# Designing a nanobody against a Spartinivicinus DUF4177 protein

The target is a DUF4177 domain-containing protein from Spartinivicinus.

Target sequence: MHKIVYTSIKTITVLLLFITPFAQAHDSVQELAYCEAEPDGRNPDCYNISDRRRINSNLRDMLDDGWQLTSVVANSTTGLNYFYFTRLRE

Starting nanobody, numbered sequentially: EVQLVESGGGLVQPGGSLRLSCAASGRTFSSYSMGWFRQAPGKGRELVASIRAGSGSTYYPDSVEGRFTISRDNAKRMVYLQMNSLRAEDTAVYYCAAWDPLEPGERDFYWGQGTQVTVSS

Predicted complex (target, then binder):
Amino acid sequence: MHKIVYTSIKTITVLLLFITPFAQAHDSVQELAYCEAEPDGRNPDCYNISDRRRINSNLRDMLDDGWQLTSVVANSTTGLNYFYFTRLRE
Amino acid sequence: EVQLVESGGGLVQPGGSLRLSCAASGRTFSSYSMGWFRQAPGKGRELVASIRAGSGSTYYPDSVEGRFTISRDNAKRMVYLQMNSLRAEDTAVYYCAAWDPLEPGERDFYWGQGTQVTVSS
């Protein structure tokens, strides 16, 4: 019974530790970018949405600069694919 | 807040050529990506050419690649579509469009009123 109560207290502590990651996420900011490219990835034109600037880069250089590809979405209006990237800002 | 006006549509024979023009007014033209779209009766609107604000890169779907050429003149605030080797299936209303690539959503597209292109013998 004492170990069960101790386990319940640790469960509450674990819930408080989950709040700590929430506070940590408040201090760090993900950057969002995307590249608009042909469906096979040719001729990319890339934009950092978080700072509202064009990136003079290609899909390979995005990865080399620490960006992580999160999704590829076909845009039915433009007929191009959007390659979305994120990274954590220092 | 960007207004677009197309011109240059008309009737042309198969194998012929036509040049469409799009005059833009309003705010900063050079920051917009531009495109030509077409809509045939009973069909959805489809991209036929785009030219991006950043790199100036062009894109064409397979159906028009090698036949159509998009260009822009930022000083004159003009976008052009040179259409060569026209076919009956190119018959449509052609629309000029502009979008801000920093706002990648369809709500940011600006559309002209369209110009009719008819390819017929």

All structures and binding changes here are computational predictions, not experimental observations.

## The CDR2 and CDR3 loops

Round 1. What does p.Gly54Tyr do in the nanobody's CDR2?

Prediction: Predicted binding is essentially unchanged, so the starting design remains the current lead. Glycine only grazes target Arg54, whereas tyrosine rests against target Tyr47 and Arg54, but the added contact brings no clear benefit.

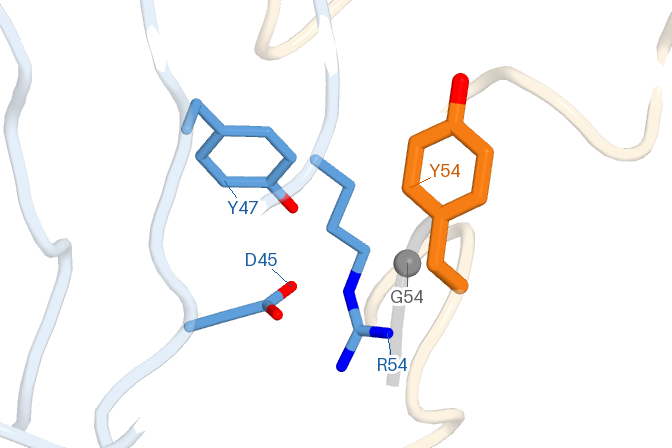
Close-up of p.Gly54Tyr, with the old residue gray, the new orange, and target Asp45, Tyr47 and Arg54 blue. The close-ups each come from a single predicted structure, whose polar contacts are dashed; the text goes by what most predictions agree on, which may be fewer bonds.

Round 2. How does p.Pro104Asp in CDR3 fare?

Prediction: It is predicted to weaken binding. Proline lies against target Tyr34 and Ile49, a largely nonpolar patch that probably suits its ring better than a carboxylate. The variant cannot be placed reliably.

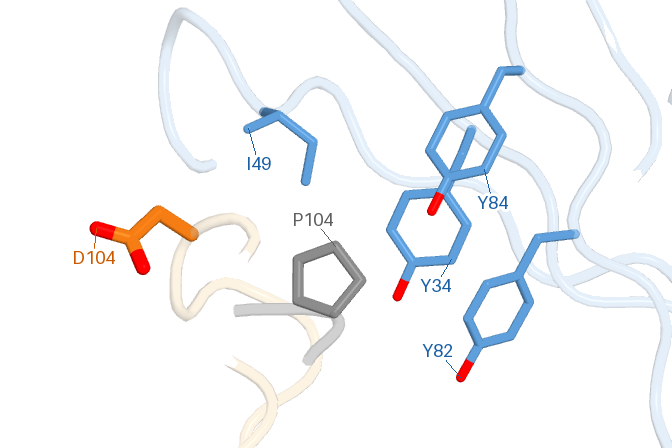
The p.Pro104Asp variant laid onto the earlier pose, beside target Tyr34, Ile49, Tyr82 and Tyr84.

Round 3. What follows from p.Arg52Tyr + p.Gly54Leu + p.Asp100Glu, spanning both loops?

Prediction: The modelled interaction gets much weaker. Binder Arg52 gives up its salt bridge to target Glu36, while binder Gly54 and Asp100 have only glancing contacts to lose. The arginine is the likeliest cause, but the substitutions come together and the new pose is uncertain.

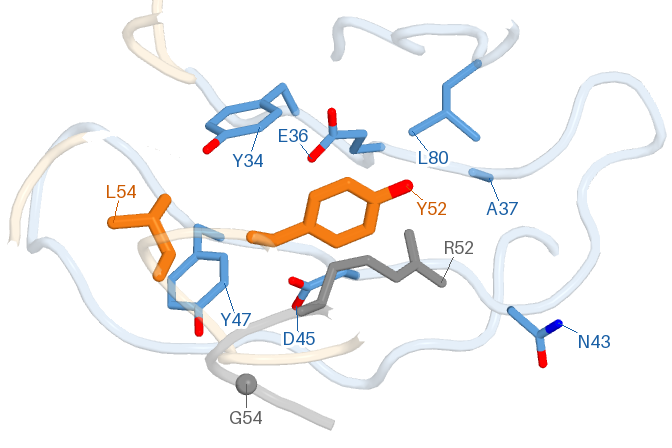
Substitutions p.Arg52Tyr + p.Gly54Leu, with target Glu36, Asn43, Asp45 and Tyr47.

Round 4. What does p.Glu106Ala do in CDR3?

Prediction: The variant scores level with the current lead and is not kept. Neither residue holds a lasting target contact, so this charge appears dispensable.

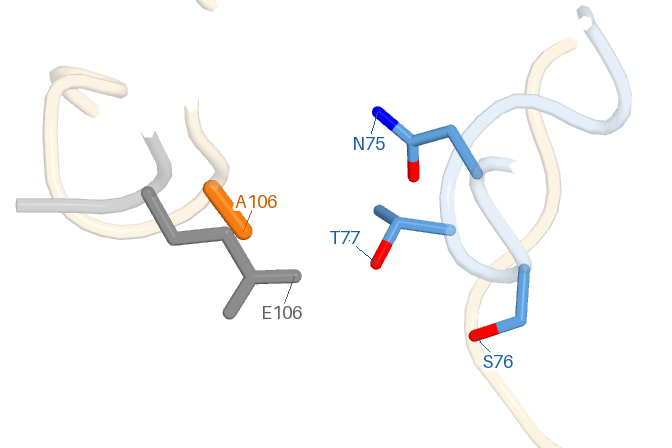
Substitution p.Glu106Ala, with target Asn75, Ser76 and Thr77.

Round 5. How does p.Tyr59Phe in CDR2 fare?

Prediction: Predicted binding is about the same, and tyrosine stays. Both rings lean on target Glu38 and Leu80, suggesting that the hydroxyl adds little. Binder Pro104 also picks up target Tyr82.

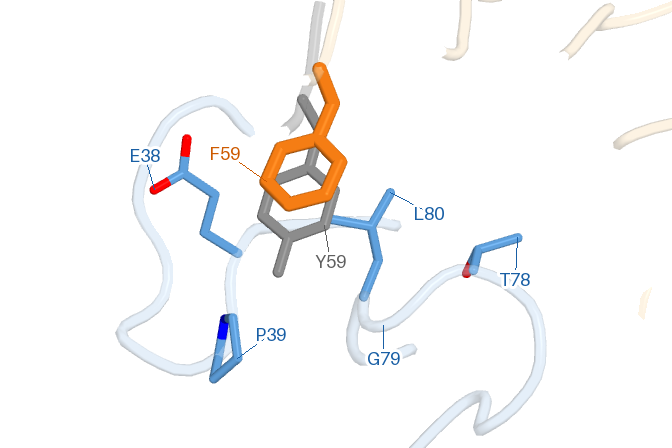
Substitution p.Tyr59Phe, with target Glu38 and Leu80.

Round 6. What happens with p.Ser55Asp + p.Tyr59Phe in CDR2 and p.Leu102Gly in CDR3?

Prediction: Predicted binding is greatly reduced, with no dependable pose. Glycine removes the leucine side chain that meets target Tyr47 and Arg52, and aspartate may repel target Asp45, which serine only skims. Either could be responsible, since p.Tyr59Phe alone is neutral.

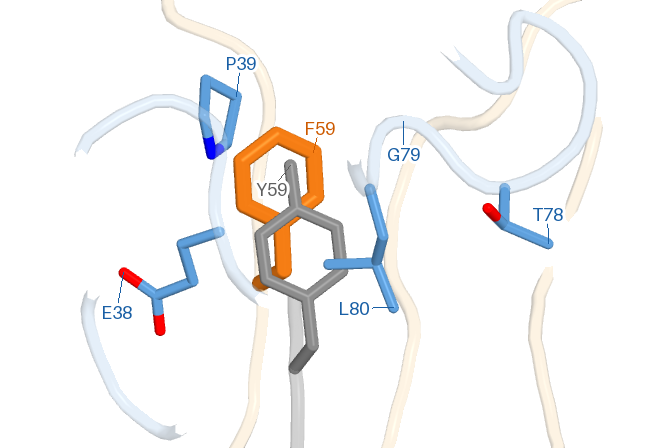
The p.Tyr59Phe part of this combination, with target Glu38 and Leu80.

## Around target Glu36, Glu38 and Asp45

Round 7. What does p.Arg52Asn do in CDR2?

Prediction: The variant scores below the current lead, still the starting design. Binder Arg52 pairs with target Glu36, rests on Asp45, and hydrogen-bonds to the backbones of Glu36 and Asn43. Asparagine's placement is uncertain, but it probably lacks the reach and charge for this acidic patch.

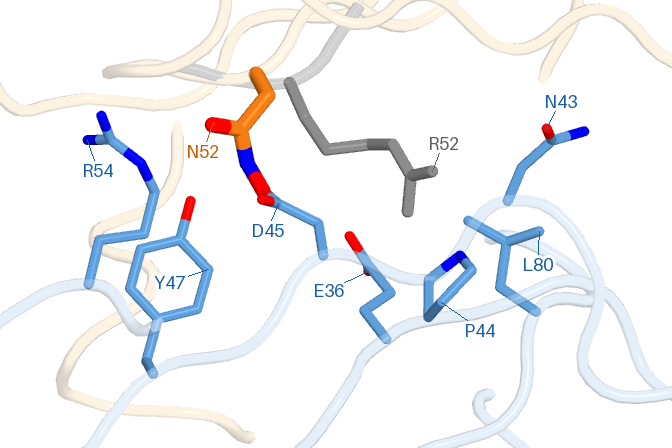
Substitution p.Arg52Asn, with target Glu36, Asn43 and Asp45.

Round 8. What does p.Tyr59Arg do in the same loop?

Prediction: It is predicted to strengthen binding and gives a new lead. Where tyrosine simply lies against target Glu38 and Leu80, arginine forms a salt bridge with Glu38, retains Leu80, and hydrogen-bonds to the backbones of target Thr78 and Gly79. Binder Gly54 and Ser55 also gain backbone hydrogen bonds to target Tyr47 and Asp45, respectively. A long, positive side chain seems well matched here.

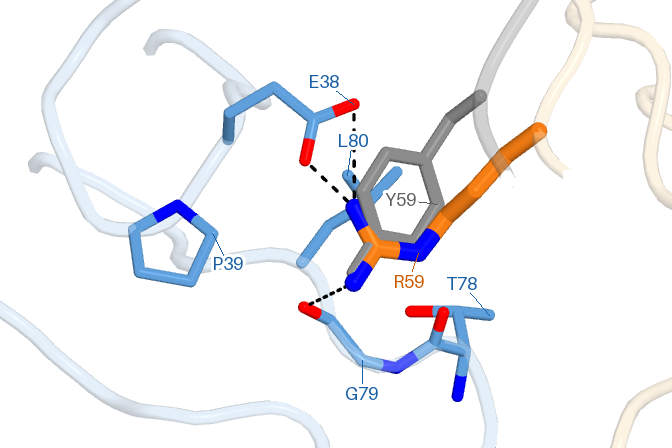
Substitution p.Tyr59Arg, with target Glu38, Thr78, Gly79 and Leu80.

Round 9. How does p.Arg59His compare at that position?

Prediction: The modelled interaction gets weaker, so arginine stays. Histidine touches target Leu80 and hydrogen-bonds to Glu38, but loses the salt bridge and the bonds to the target backbone. Being shorter and mostly neutral probably explains this.

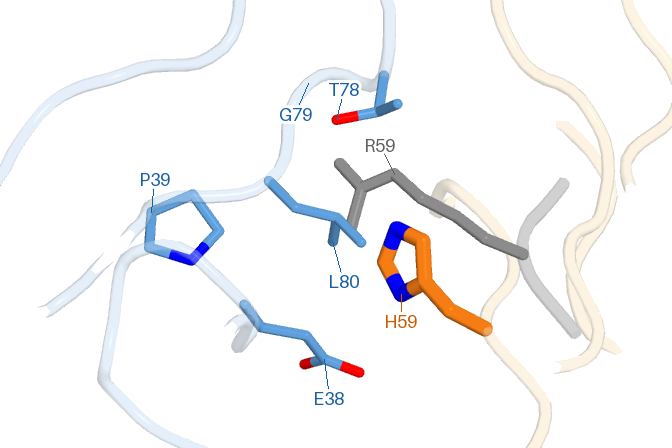
Substitution p.Arg59His, with target Glu38, Thr78, Gly79 and Leu80.

Round 10. What follows from p.Trp99Tyr in CDR3?

Prediction: Predicted binding is improved, and the substitution is carried forward. Tryptophan sits against target Thr78. Tyrosine keeps that contact and adds packing and a hydrogen bond with target Glu36, plausibly through its hydroxyl. This apparently outweighs some packing lost elsewhere.

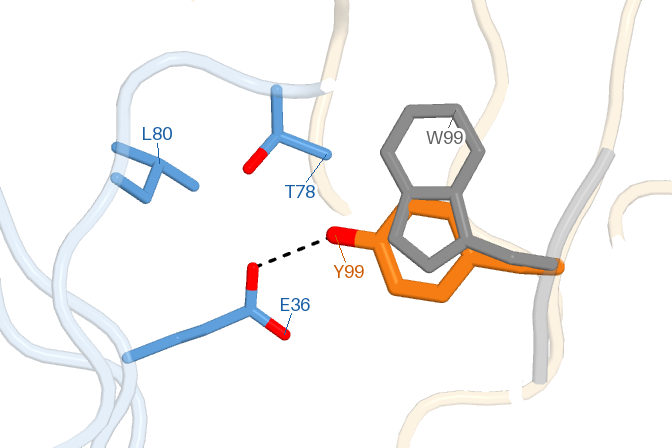
Substitution p.Trp99Tyr, with target Glu36, Thr78 and Leu80.

## The target's strands and flanking loops

Round 11. How does p.Glu103Asp + p.Asp108Tyr + p.Phe109Ala in CDR3 fare?

Prediction: It scores above the current lead and replaces it. The shorter Asp103 preserves the salt bridge to target Arg52. Binder Tyr108 reaches target Thr78, where aspartate has no stable contact, while Ala109 gives up phenylalanine's contacts with target Thr77 and Thr78. The backbone of binder Leu102 also bonds to target Arg52. No single substitution can take the credit.

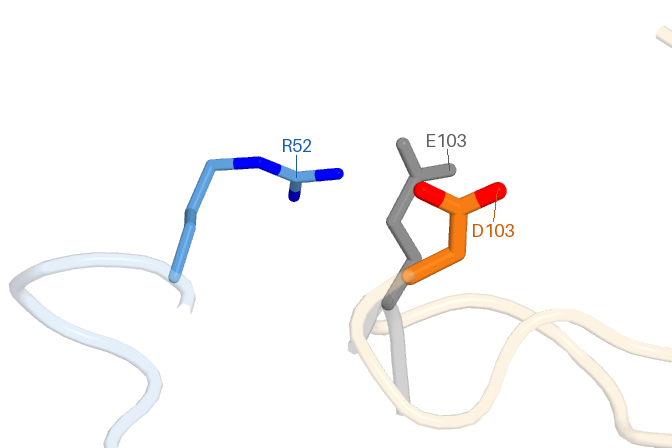
Substitution p.Glu103Asp, with target Arg52.

Round 12. What does p.Ser33Asn + p.Gly54Ala + p.Glu106Gly do, with one substitution per CDR?

Prediction: Predicted binding is reduced, and the current lead stands. Asn33 turns a faint contact with target Glu36 into a hydrogen bond, Ala54 settles against target Asp45 and Arg54, and the Gly106 backbone bonds to target Tyr82. However, binder Tyr99 loses packing with target Glu36, and binder Arg107 releases target Tyr34 and Thr78. These mixed changes do not clearly explain the result.

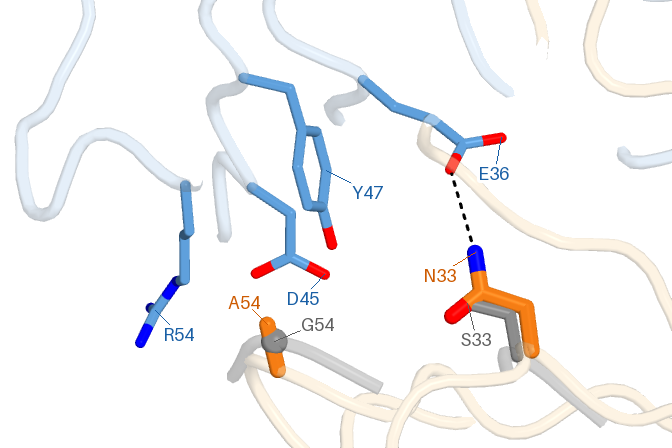
Substitutions p.Ser33Asn + p.Gly54Ala, with target Glu36, Asp45, Tyr47 and Arg54.

Round 13. What about p.Ser33Asn + p.Leu102Lys + p.Glu106Gly, in CDR1 and CDR3?

Prediction: The modelled interaction gets stronger, and all three are kept. Asn33 again bonds to target Glu36, Gly106 only brushes the target, and binder Tyr99 gains a hydrogen bond to target Tyr82. Lys102 retains leucine's packing with target Tyr47 and Arg52, but loses the backbone bond and brings like charges together, so its contacts do not explain the gain. The contrast with round 12 could reflect adding lysine, retaining binder Gly54, or both.

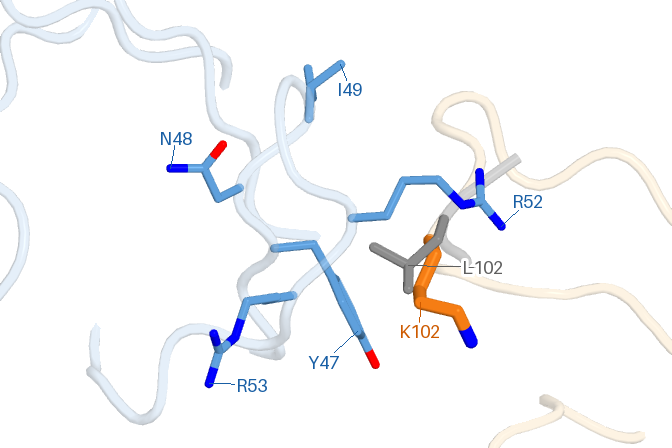
Substitution p.Leu102Lys, with target Tyr47, Arg52 and Arg53.

Round 14. How does p.Ser55Tyr in CDR2 fare?

Prediction: It scores far below the current lead. Serine hydrogen-bonds to target Asp45 through both backbone and side chain. Tyrosine instead meets target Asn43 and Pro44, while binder Arg52 trades its salt bridge with target Asp45 for Glu36 and Glu38. The bulky ring seems to disrupt the network around Asp45.

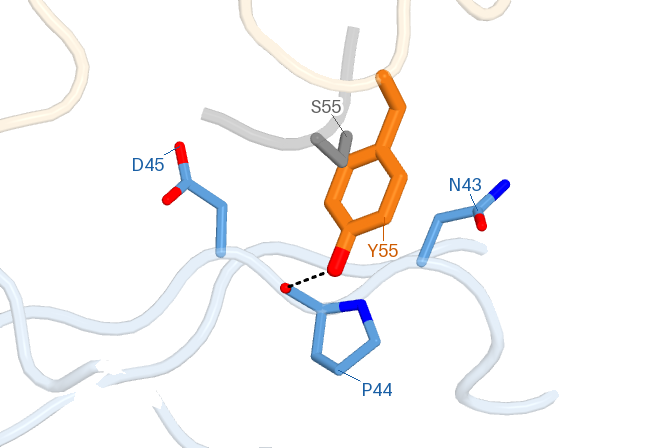
Substitution p.Ser55Tyr, with target Asn43, Pro44 and Asp45.

Round 15. What follows from p.Tyr99Ile + p.Pro101Trp + p.Lys102Tyr in CDR3?

Prediction: It is predicted to weaken binding sharply. Isoleucine cannot reproduce tyrosine's hydrogen bonds to target Glu36 and Tyr82, and large rings may crowd target Tyr47, where proline and lysine rest. Without a trustworthy pose or separate variants, the cause remains open.

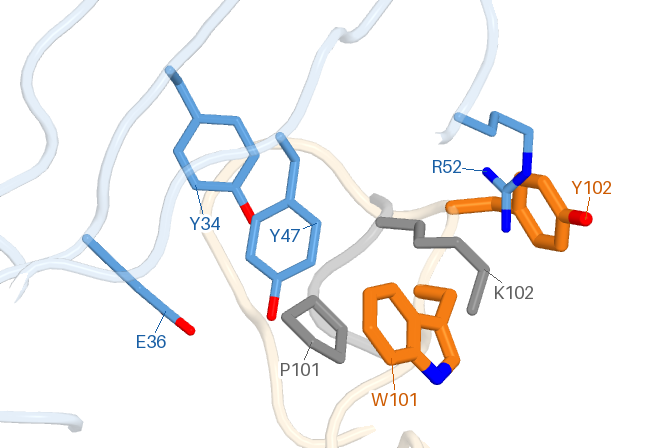
Substitutions p.Pro101Trp + p.Lys102Tyr laid onto the earlier pose, with target Tyr34, Glu36, Tyr47 and Arg52.

Round 16. What does p.Gly54Pro + p.Tyr99Trp + p.Asp103Phe do across CDR2 and CDR3?

Prediction: Predicted binding is greatly reduced. Pro54 presses against target Asp45 and Arg54, but Trp99 lacks tyrosine's hydrogen bonds. Phe103 touches target Arg52 without pairing charges, and binder Asp100 also loses its salt bridge to that arginine. These polar losses probably matter, though none is isolated.

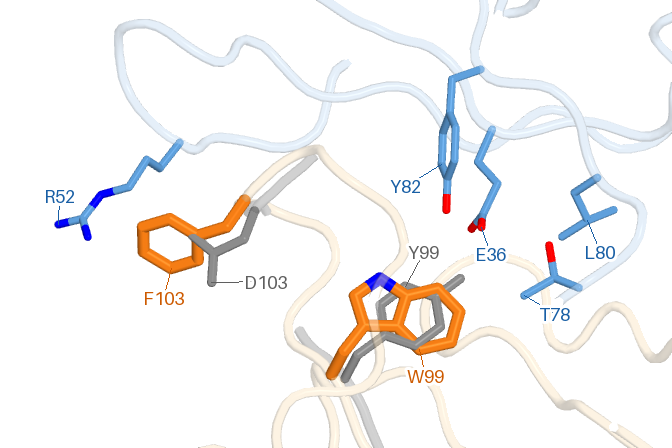
Substitutions p.Tyr99Trp + p.Asp103Phe, with target Glu36, Arg52 and Tyr82.

Round 17. What does p.Ser55Gly do in CDR2?

Prediction: The modelled interaction gets weaker. Glycine keeps no regular target contact, and target Asp45 loses both serine's hydrogen bonds and its salt bridge with binder Arg52. Together with round 14, this suggests that the position needs a hydroxyl on a small side chain.

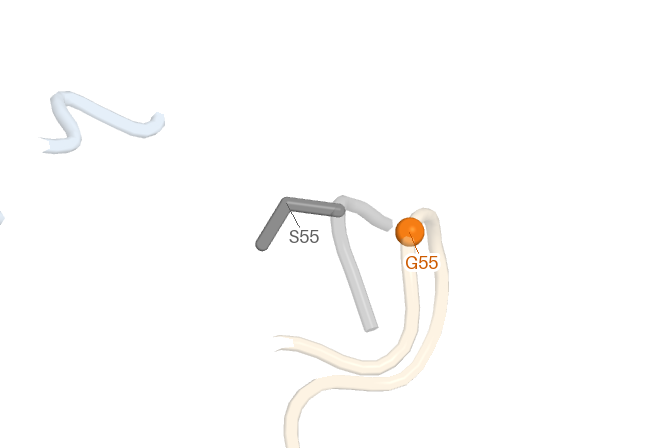
Substitution p.Ser55Gly, with the old binder laid onto the new pose and no target residue close enough to draw.

## The whole interface

The best design comes from round 13 and scores far above the start, with a confidently predicted interface. It carries p.Ser33Asn + p.Tyr59Arg + p.Trp99Tyr + p.Leu102Lys + p.Glu103Asp + p.Glu106Gly + p.Asp108Tyr + p.Phe109Ala.

Final nanobody: EVQLVESGGGLVQPGGSLRLSCAASGRTFSSYNMGWFRQAPGKGRELVASIRAGSGSTRYPDSVEGRFTISRDNAKRMVYLQMNSLRAEDTAVYYCAAYDPKDPGGRYAYWGQGTQVTVSS

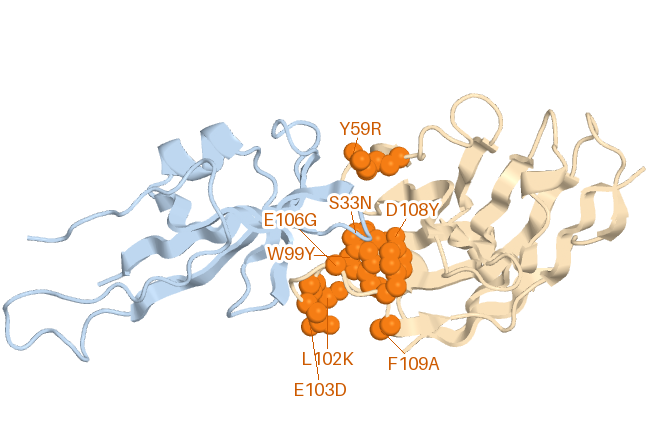
The final complex, target pale blue and binder pale orange, with side chains that differ from the start as orange spheres.

The predictions favor a binder that matches the target's charged patches. Arginines at binder positions 52 and 59, a small hydroxyl side chain at 55 and tyrosine at 99 engage target Glu36, Glu38 and Asp45. Acidic residues at binder positions 100 and 103 pair with target Arg52. Packing comes from binder Pro101 and Pro104 against target Tyr47, Tyr34 and Ile49, and from framework Phe37 and Leu47 against target Thr77 and Thr78. The retained substitutions at 33, 102, 103, 106, 108 and 109 are supported only in combination.

In the binder, the predictions argue against replacing either arginine with a neutral residue, enlarging or removing the Ser55 side chain, and putting aspartate at 104. Extra contacts alone, as with tyrosine at 54, need not improve predicted binding.